# A nanobody interface with an ABM domain-containing protein

The nanobody covered a surface where β-strands meet a helical region on its target, an ABM domain-containing protein from Actinomycetota. Aromatic and aliphatic side chains lined this patch, with arginines on its helical side. Nothing was tested at the bench; all structures and effects on binding were computed.

Target sequence: MGSAFVVRYQTTQESAGENEKLVEAVFAELAREQPGGLSYASFKLDDGVSFVHVGVVEGDGNPLAASAAFHEFQRGIRERAPEGPVPSGATLIGSYGFSSDHNGNERQETDR

Starting nanobody sequence: EVQLVESGGGVVQPGRSLRLSCAASGFTISDYDMHWVRQAPGKGLEWIGNINSGGRTTYNPSLKSLVTISRDDSTNTLYLQMNSLRAEDTAIYYCAKGLGTSGNPPLSVWPDYWGKGTLVTVSS

The predicted pose of the binder on its target:
Amino acid sequence: MGSAFVVRYQTTQESAGENEKLVEAVFAELAREQPGGLSYASFKLDDGVSFVHVGVVEGDGNPLAASAAFHEFQRGIRERAPEGPVPSGATLIGSYGFSSDHNGNERQETDR
Amino acid sequence: EVQLVESGGGVVQPGRSLRLSCAASGFTISDYDMHWVRQAPGKGLEWIGNINSGGRTTYNPSLKSLVTISRDDSTNTLYLQMNSLRAEDTAIYYCAKGLGTSGNPPLSVWPDYWGKGTLVTVSS
Repeated sequence: MGSAFVVRYQTTQESAGENEKLVEAVFAELAREQPGGLSYASFKLDDGVSFVHVGVVEGDGNPLAASAAFHEFQRGIRERAPEGPVPSGATLIGSYGFSSDHNGNERQETDR
Repeated sequence: EVQLVESGGGVVQPGRSLRLSCAASGFTISDYDMHWVRQAPGKGLEWIGNINSGGRTTYNPSLKSLVTISRDDSTNTLYLQMNSLRAEDTAIYYCAKGLGTSGNPPLSVWPDYWGKGTLVTVSS
């Protein structure tokens, strides 16, 4: 049974774009490396400055520990989000979808 | 107010050892996973390892034989011992505090506070 997380934070308006690009770089790295034992998604809320990261880690390690892109994203998190990320432990009670392409590669789901 | 202050960097000759310190304030170091991360000139960040709230250490396999992480809970200080230093160990060394308390593995790799780093230069 995996361990789940939810992390929420709000960036300044000025840094929201930078934050999004740093997150995209994390997912590009994950798409390239394709580590096992991690399910992970990040959302930017419609206010344009709030972000929610959710994930589940299987086994005894977290592949994000070795991710250079993840550490770059984290290095400046308190400057971009002065009130800081708010963590919650969580239990996965269900999931559906997220079966499209891995992050880092954009694909057209529509072919009309 | 969370603060992390690294010290102990400087110029050191190849083959020597060096111990870096990270003084923590505003939180109890033993309640969190604590990390060391470095960045060599022109390179990306390289994770060195961590020590969890229970005192267990985990290391980047490529550095495991060269480094030891420890902490002193009575002084709220994290340490990085580095041995047999080489020119490629020249880097800025950062300590970072993990997000959330306890041993929740998904949160252990999510550091939110970072020190400003201490420069180690390995040079003859």

Residues are numbered sequentially along each chain, not by an antibody scheme. The binder made contact through its third complementarity-determining loop (CDR3) and its framework residues Gln39, Leu45, Trp47 and Trp114. Each variant was made from, and compared with, the current lead, initially the starting design.

## The end of CDR3 and target Arg78

For binder tyrosine 113 to aspartate, the predicted outcome was a large loss of affinity. Tyr113 had rested against target Arg78 and hydrogen-bonded to it, whereas the variant could not be placed reliably on the target. Although aspartate can pair with arginine, its short side chain was apparently no substitute for the ring.

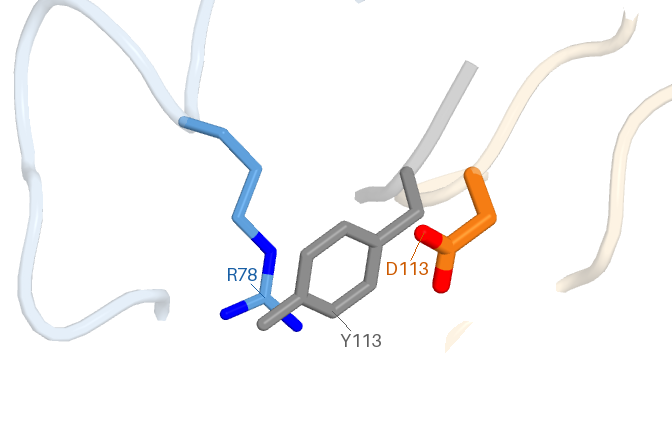
Binder tyrosine 113 to aspartate beside target Arg78, with the old side chain gray, the new one orange and target residues blue. These views use one predicted model apiece and draw its polar contacts as dashes; only those that persist from model to model count as bonds in the text.

Predicted affinity following the change of binder tyrosine 113 to phenylalanine was roughly maintained, and the current lead kept tyrosine. Phe113 still lay against target Arg78 but lacked the hydrogen bond. The aromatic ring, a favorable partner for arginine, therefore seemed to matter more than the hydroxyl.

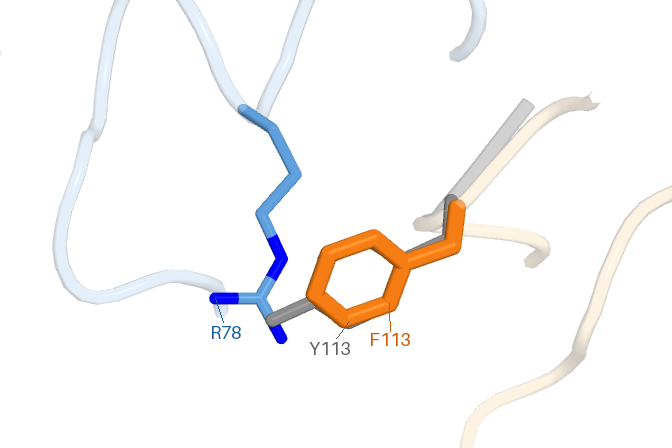
Binder tyrosine 113 to phenylalanine beside target Arg78.

The binder aspartate 112 to isoleucine variant was predicted to bind far worse and was dropped. Asp112 had formed a salt bridge with target Arg78 and touched target Pro85. With isoleucine, no dependable binding arrangement emerged, plausibly because a hydrocarbon side chain cannot balance the arginine's charge.

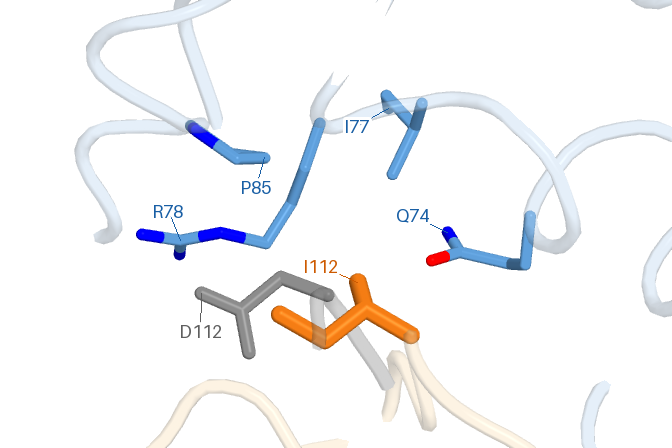
Binder aspartate 112 to isoleucine, with target Gln74, Ile77, Arg78 and Pro85.

## The aromatic patch and its borders

Assessment of binder tryptophan 110 to glutamine suggested much poorer binding. Trp110 had spanned target strand residues Phe5, Val7 and His53 and helix residues Phe70, Phe73 and Gln74. The variant gave no trustworthy complex, probably because a smaller, polar side chain could not fill this largely nonpolar site.

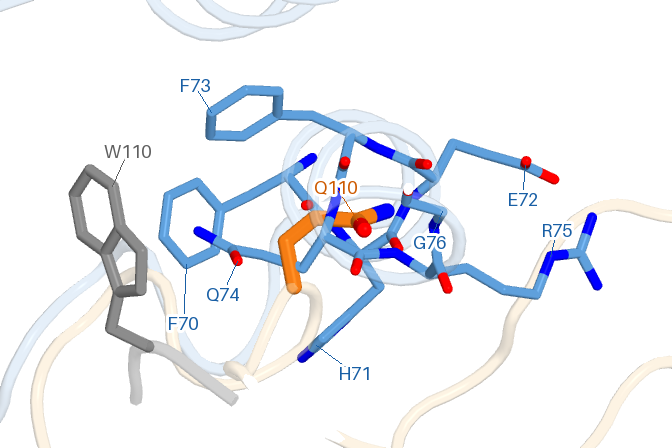
Binder tryptophan 110 to glutamine, laid onto the earlier design's pose, with target Phe70 through Gly76.

With binder proline 106 changed to tryptophan, the complex was expected to form less readily. Pro106 had contacted target Ser3, Ala4, Phe5 and Val57. Trp106 reached target Phe5, Val7, Tyr9, Leu64, Phe70 and Phe73, and both touched and hydrogen-bonded to Tyr40 and His53.

The binder shifted, however. Its Pro105 took over target Ser3, Phe5 and Val57, while its Leu45, Leu99 and Val109 lost target Glu72, Val7 and Asn62, respectively. Accommodating the bulky ring may have cost more than the new contacts returned.

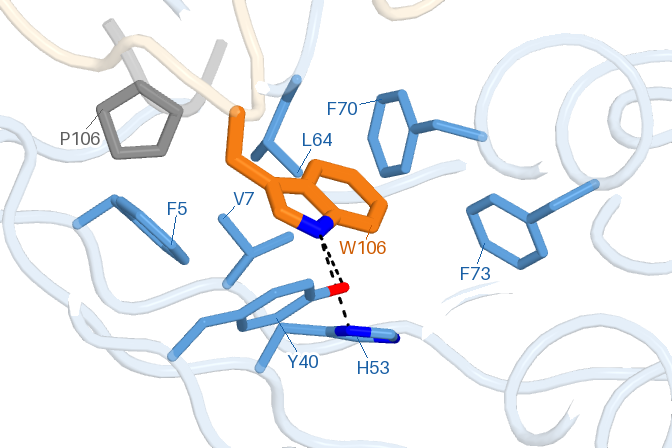
Binder proline 106 to tryptophan, with the old binder laid onto the new pose, among target Phe5, Val7, Tyr40, His53, Leu64, Phe70 and Phe73.

For binder aspartate 112 to glycine, the prediction was a large loss of affinity. The side chain that had engaged target Arg78 and Pro85 was gone, and the binder's placement became uncertain. Since both bulky isoleucine and tiny glycine fared badly, the missing negative charge was the likeliest shared cause.

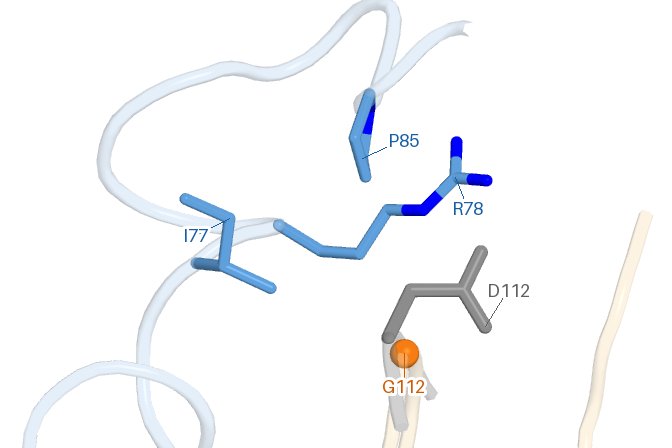
Binder aspartate 112 to glycine, laid onto the earlier design's pose, with target Ile77, Arg78 and Pro85.

Computed affinity after the change of binder proline 106 to leucine stayed near that of the current lead, which kept proline. Leu106 touched the same target residues, Ser3, Ala4, Phe5 and Val57. Binder framework residue Tyr94 gained a hydrogen bond to target Arg75, without evident benefit.

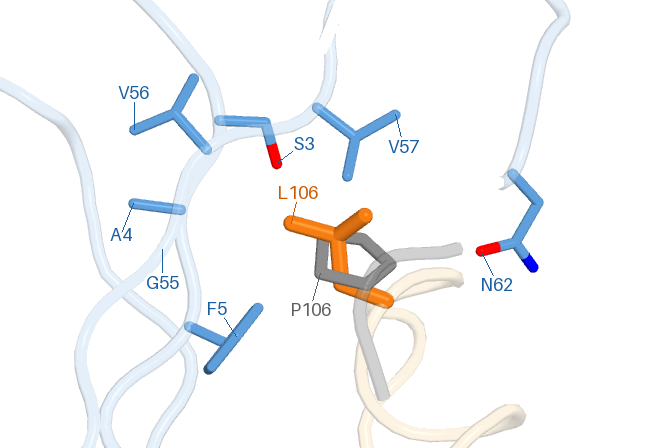
Binder proline 106 to leucine, with target Ser3, Ala4, Phe5, Val57 and Asn62.

## CDR1, outside the contact surface

The binder isoleucine 29 to leucine variant showed no clear gain or loss in predicted binding and was not adopted. Neither isomer made lasting contact with the target from this CDR1 position, consistent with a conservative exchange having little effect.

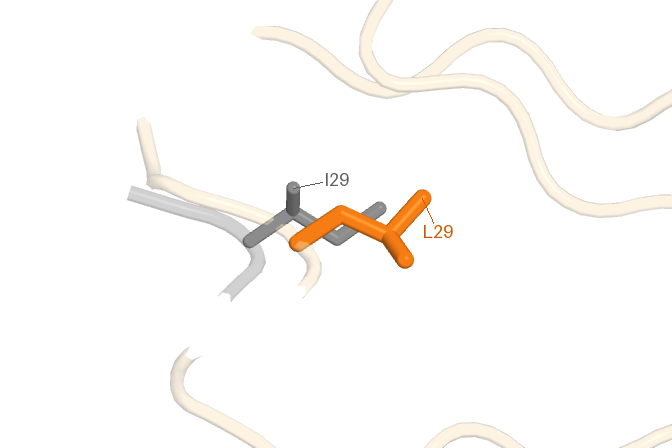
Binder isoleucine 29 to leucine, with no target residue near enough to draw.

## CDR3 along the target's strands

Evaluation of binder proline 106 to isoleucine suggested essentially unchanged binding, so proline stayed. Ile106 kept target Phe5 and Val57 but exchanged Ser3 and Ala4 for Leu64, while binder Asn104 gained a hydrogen bond to the backbone of target Ala4. As with leucine, a larger aliphatic side chain seemed tolerated but unrewarded.

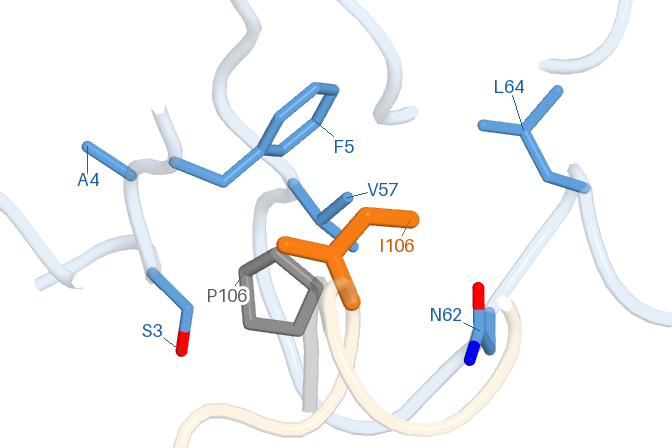
Binder proline 106 to isoleucine, with target Ser3, Ala4, Phe5, Val57, Asn62 and Leu64.

With binder proline 106 changed to glycine, the complex was predicted to form more readily, and this variant became the current lead. In place of proline's packing, Gly106 only grazed target Phe5, Val57 and Asn62. Binder Pro105 now met target Val57 and Asp60, and binder Asn104 hydrogen-bonded to the target's Ala4 backbone, although binder Leu99 lost target Val7.

Glycine's small size and flexible backbone may have let its neighbors settle onto the target. The Asn104 bond alone was an unlikely explanation, since it had also appeared with isoleucine.

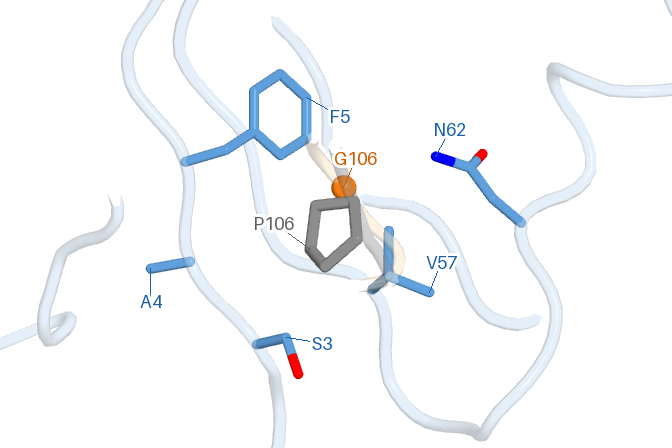
Binder proline 106 to glycine, with target Ser3, Ala4, Phe5, Val57 and Asn62.

For binder tryptophan 110 to phenylalanine, the computed outcome was a loss of affinity. Phe110 retained target Phe5, Val7 and Phe70 but not His53, Phe73 or Gln74. A backbone hydrogen bond to target Asn62 passed from binder Pro105 to Gly106, Pro105 reached target Gly61, and the backbone of binder Pro111 bonded to target Gln74. These adjustments apparently did not make up for the smaller ring's reduced coverage.

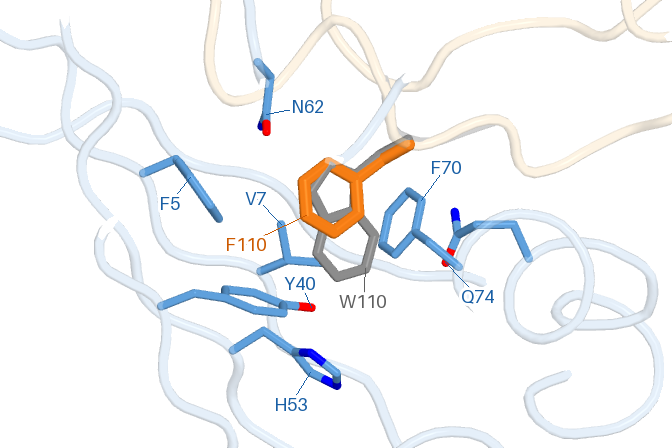
Binder tryptophan 110 to phenylalanine, with target Phe5, Val7, His53, Phe70 and Gln74.

Modelled affinity following the change of binder asparagine 104 to arginine decreased relative to the current lead. Arg104 gave up the hydrogen bond to the target's Ala4 backbone for one to the Ala90 backbone, and lay against target Gly89 and Ala90. Binder Leu99 regained target Val7, but binder Pro105 lost target Asp60. The longer side chain may have disturbed the loop's fit in this design.

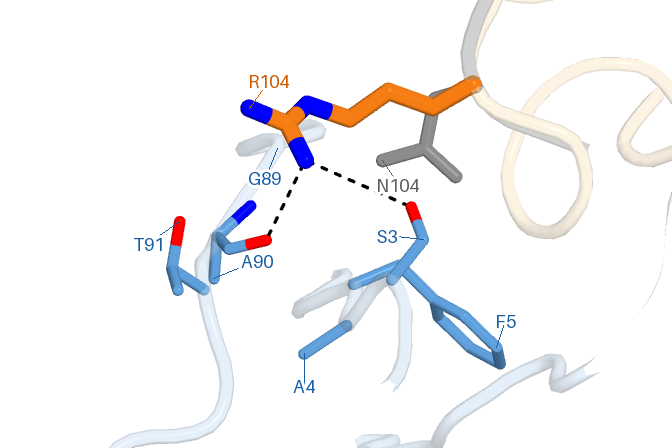
Binder asparagine 104 to arginine, with target Ala4, Gly89, Ala90 and Thr91.

The binder threonine 101 to serine variant was predicted to bind better and was kept as the current lead, carrying Gly106 with it. The change removed a methyl group from CDR3. Neither residue touched the target consistently, so the contacts did not explain the gain.

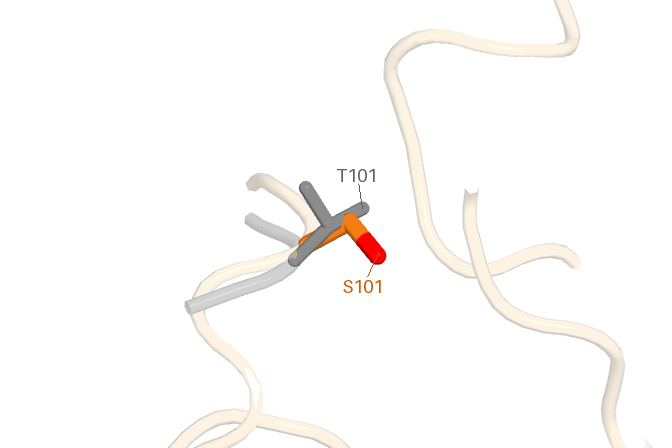
Binder threonine 101 to serine, with no target residue near enough to draw.

Assessment of binder glycine 106 to glutamine suggested far poorer binding. Gln106 pressed against target Ser3, Phe5 and Val57, where glycine had made only light contact. Binder Pro105, however, lost target Ser3 and Asp60, along with its backbone hydrogen bond to target Asn62. This supported the inference that position 106 served best by letting Pro105 sit well.

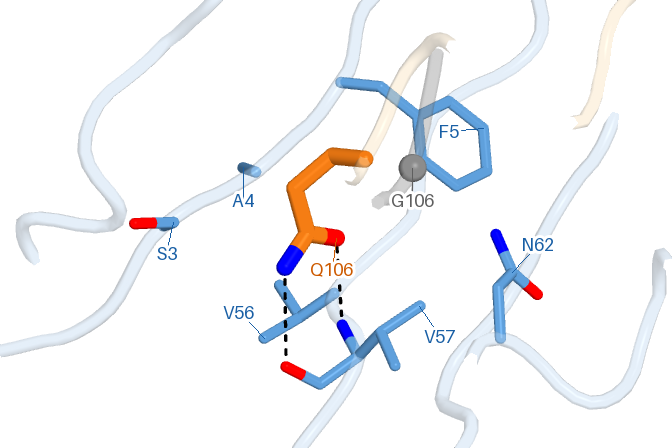
Binder glycine 106 to glutamine, with target Ser3, Phe5, Val57 and Asn62.

With binder leucine 99 changed to alanine, the complex was expected to form much less readily. Leu99 had covered target Pro85 and Pro87, whereas Ala99 reached only Pro87. Proline rings offer nonpolar surface, and a methyl group was probably too short to bury both.

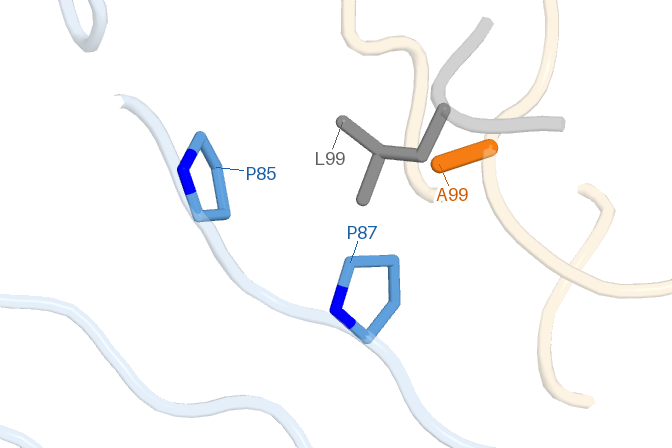
Binder leucine 99 to alanine, with target Pro85 and Pro87.

## Polar contacts at the helix and strand edges

For binder proline 111 to lysine, the predicted outcome was a gain of affinity, and the change joined Ser101 and Gly106 in the current lead. Pro111 had simply rested on target Gln74. Lys111 kept that contact, hydrogen-bonded to target His71 and bonded through its backbone to Gln74, although binder Trp110 lost target Phe5. A long hydrogen-bond donor plausibly suited this polar part of the helix better than proline, which has no donor.

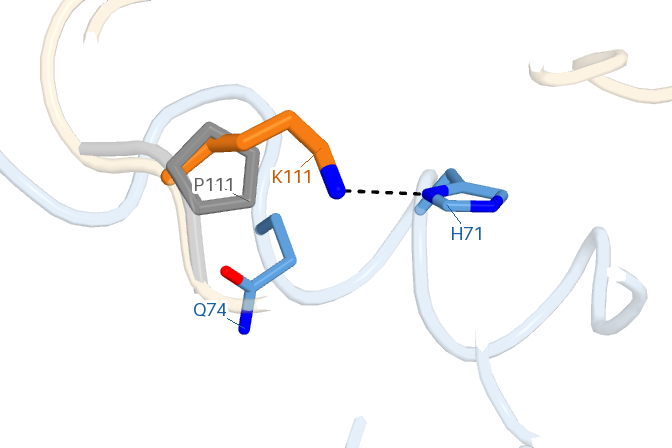
Binder proline 111 to lysine, with target His71 and Gln74.

When binder asparagine 104 to arginine was tried on this lead, predicted affinity was approximately maintained, and asparagine stayed. Arg104 now preserved the hydrogen bond to the target's Ala4 backbone, added one to the Ala90 backbone and touched target Gly89. Binder Pro105 lost target Ser3 but held Asp60. Keeping the Ala4 and Asp60 contacts may explain why the earlier penalty disappeared, though the difference could not be assigned to binder Ser101 or Lys111 individually.

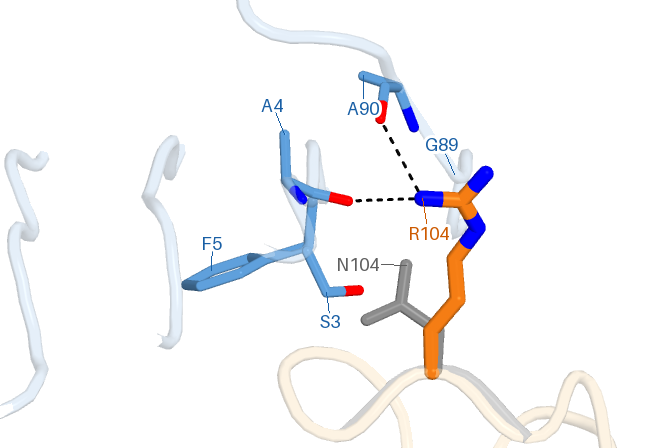
Binder asparagine 104 to arginine, with target Ser3, Ala4, Phe5, Gly89 and Ala90.

## The whole interface

The best design overall combined threonine 101 to serine, proline 106 to glycine and proline 111 to lysine. It was predicted to bind far better than the starting nanobody, and its interface was modelled with confidence.

Final nanobody sequence: EVQLVESGGGVVQPGRSLRLSCAASGFTISDYDMHWVRQAPGKGLEWIGNINSGGRTTYNPSLKSLVTISRDDSTNTLYLQMNSLRAEDTAIYYCAKGLGSSGNPGLSVWKDYWGKGTLVTVSS

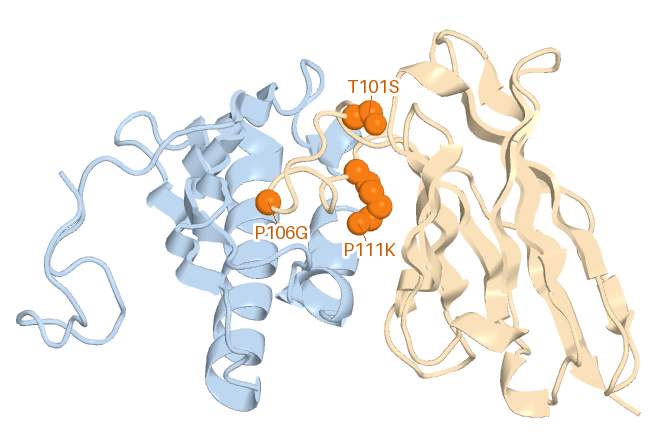
The final complex, with the target pale blue, the binder pale orange and side chains that differ from the start as orange spheres.

The predictions favored a binder anchored by a large aromatic ring at 110, with tryptophan spanning the target's strands and helix. They also favored aspartate at 112 and tyrosine or phenylalanine at 113, both facing target Arg78, and a nonpolar side chain with leucine's reach at 99. Binder Leu107, Val109 and the framework residues Gln39, Leu45, Trp47, Tyr94 and Trp114 supplied further contacts but were never varied.

Around these anchors, the predictions preferred serine at 101, lysine at 111 and glycine at 106, the last apparently helping binder Pro105 lie against the target. Arginine offered no advantage over asparagine at 104. The changes to avoid, by these predictions, were shrinking the side chain at 99 or 110, removing the charge at 112, replacing the ring at 113 with aspartate, and placing tryptophan or glutamine at 106.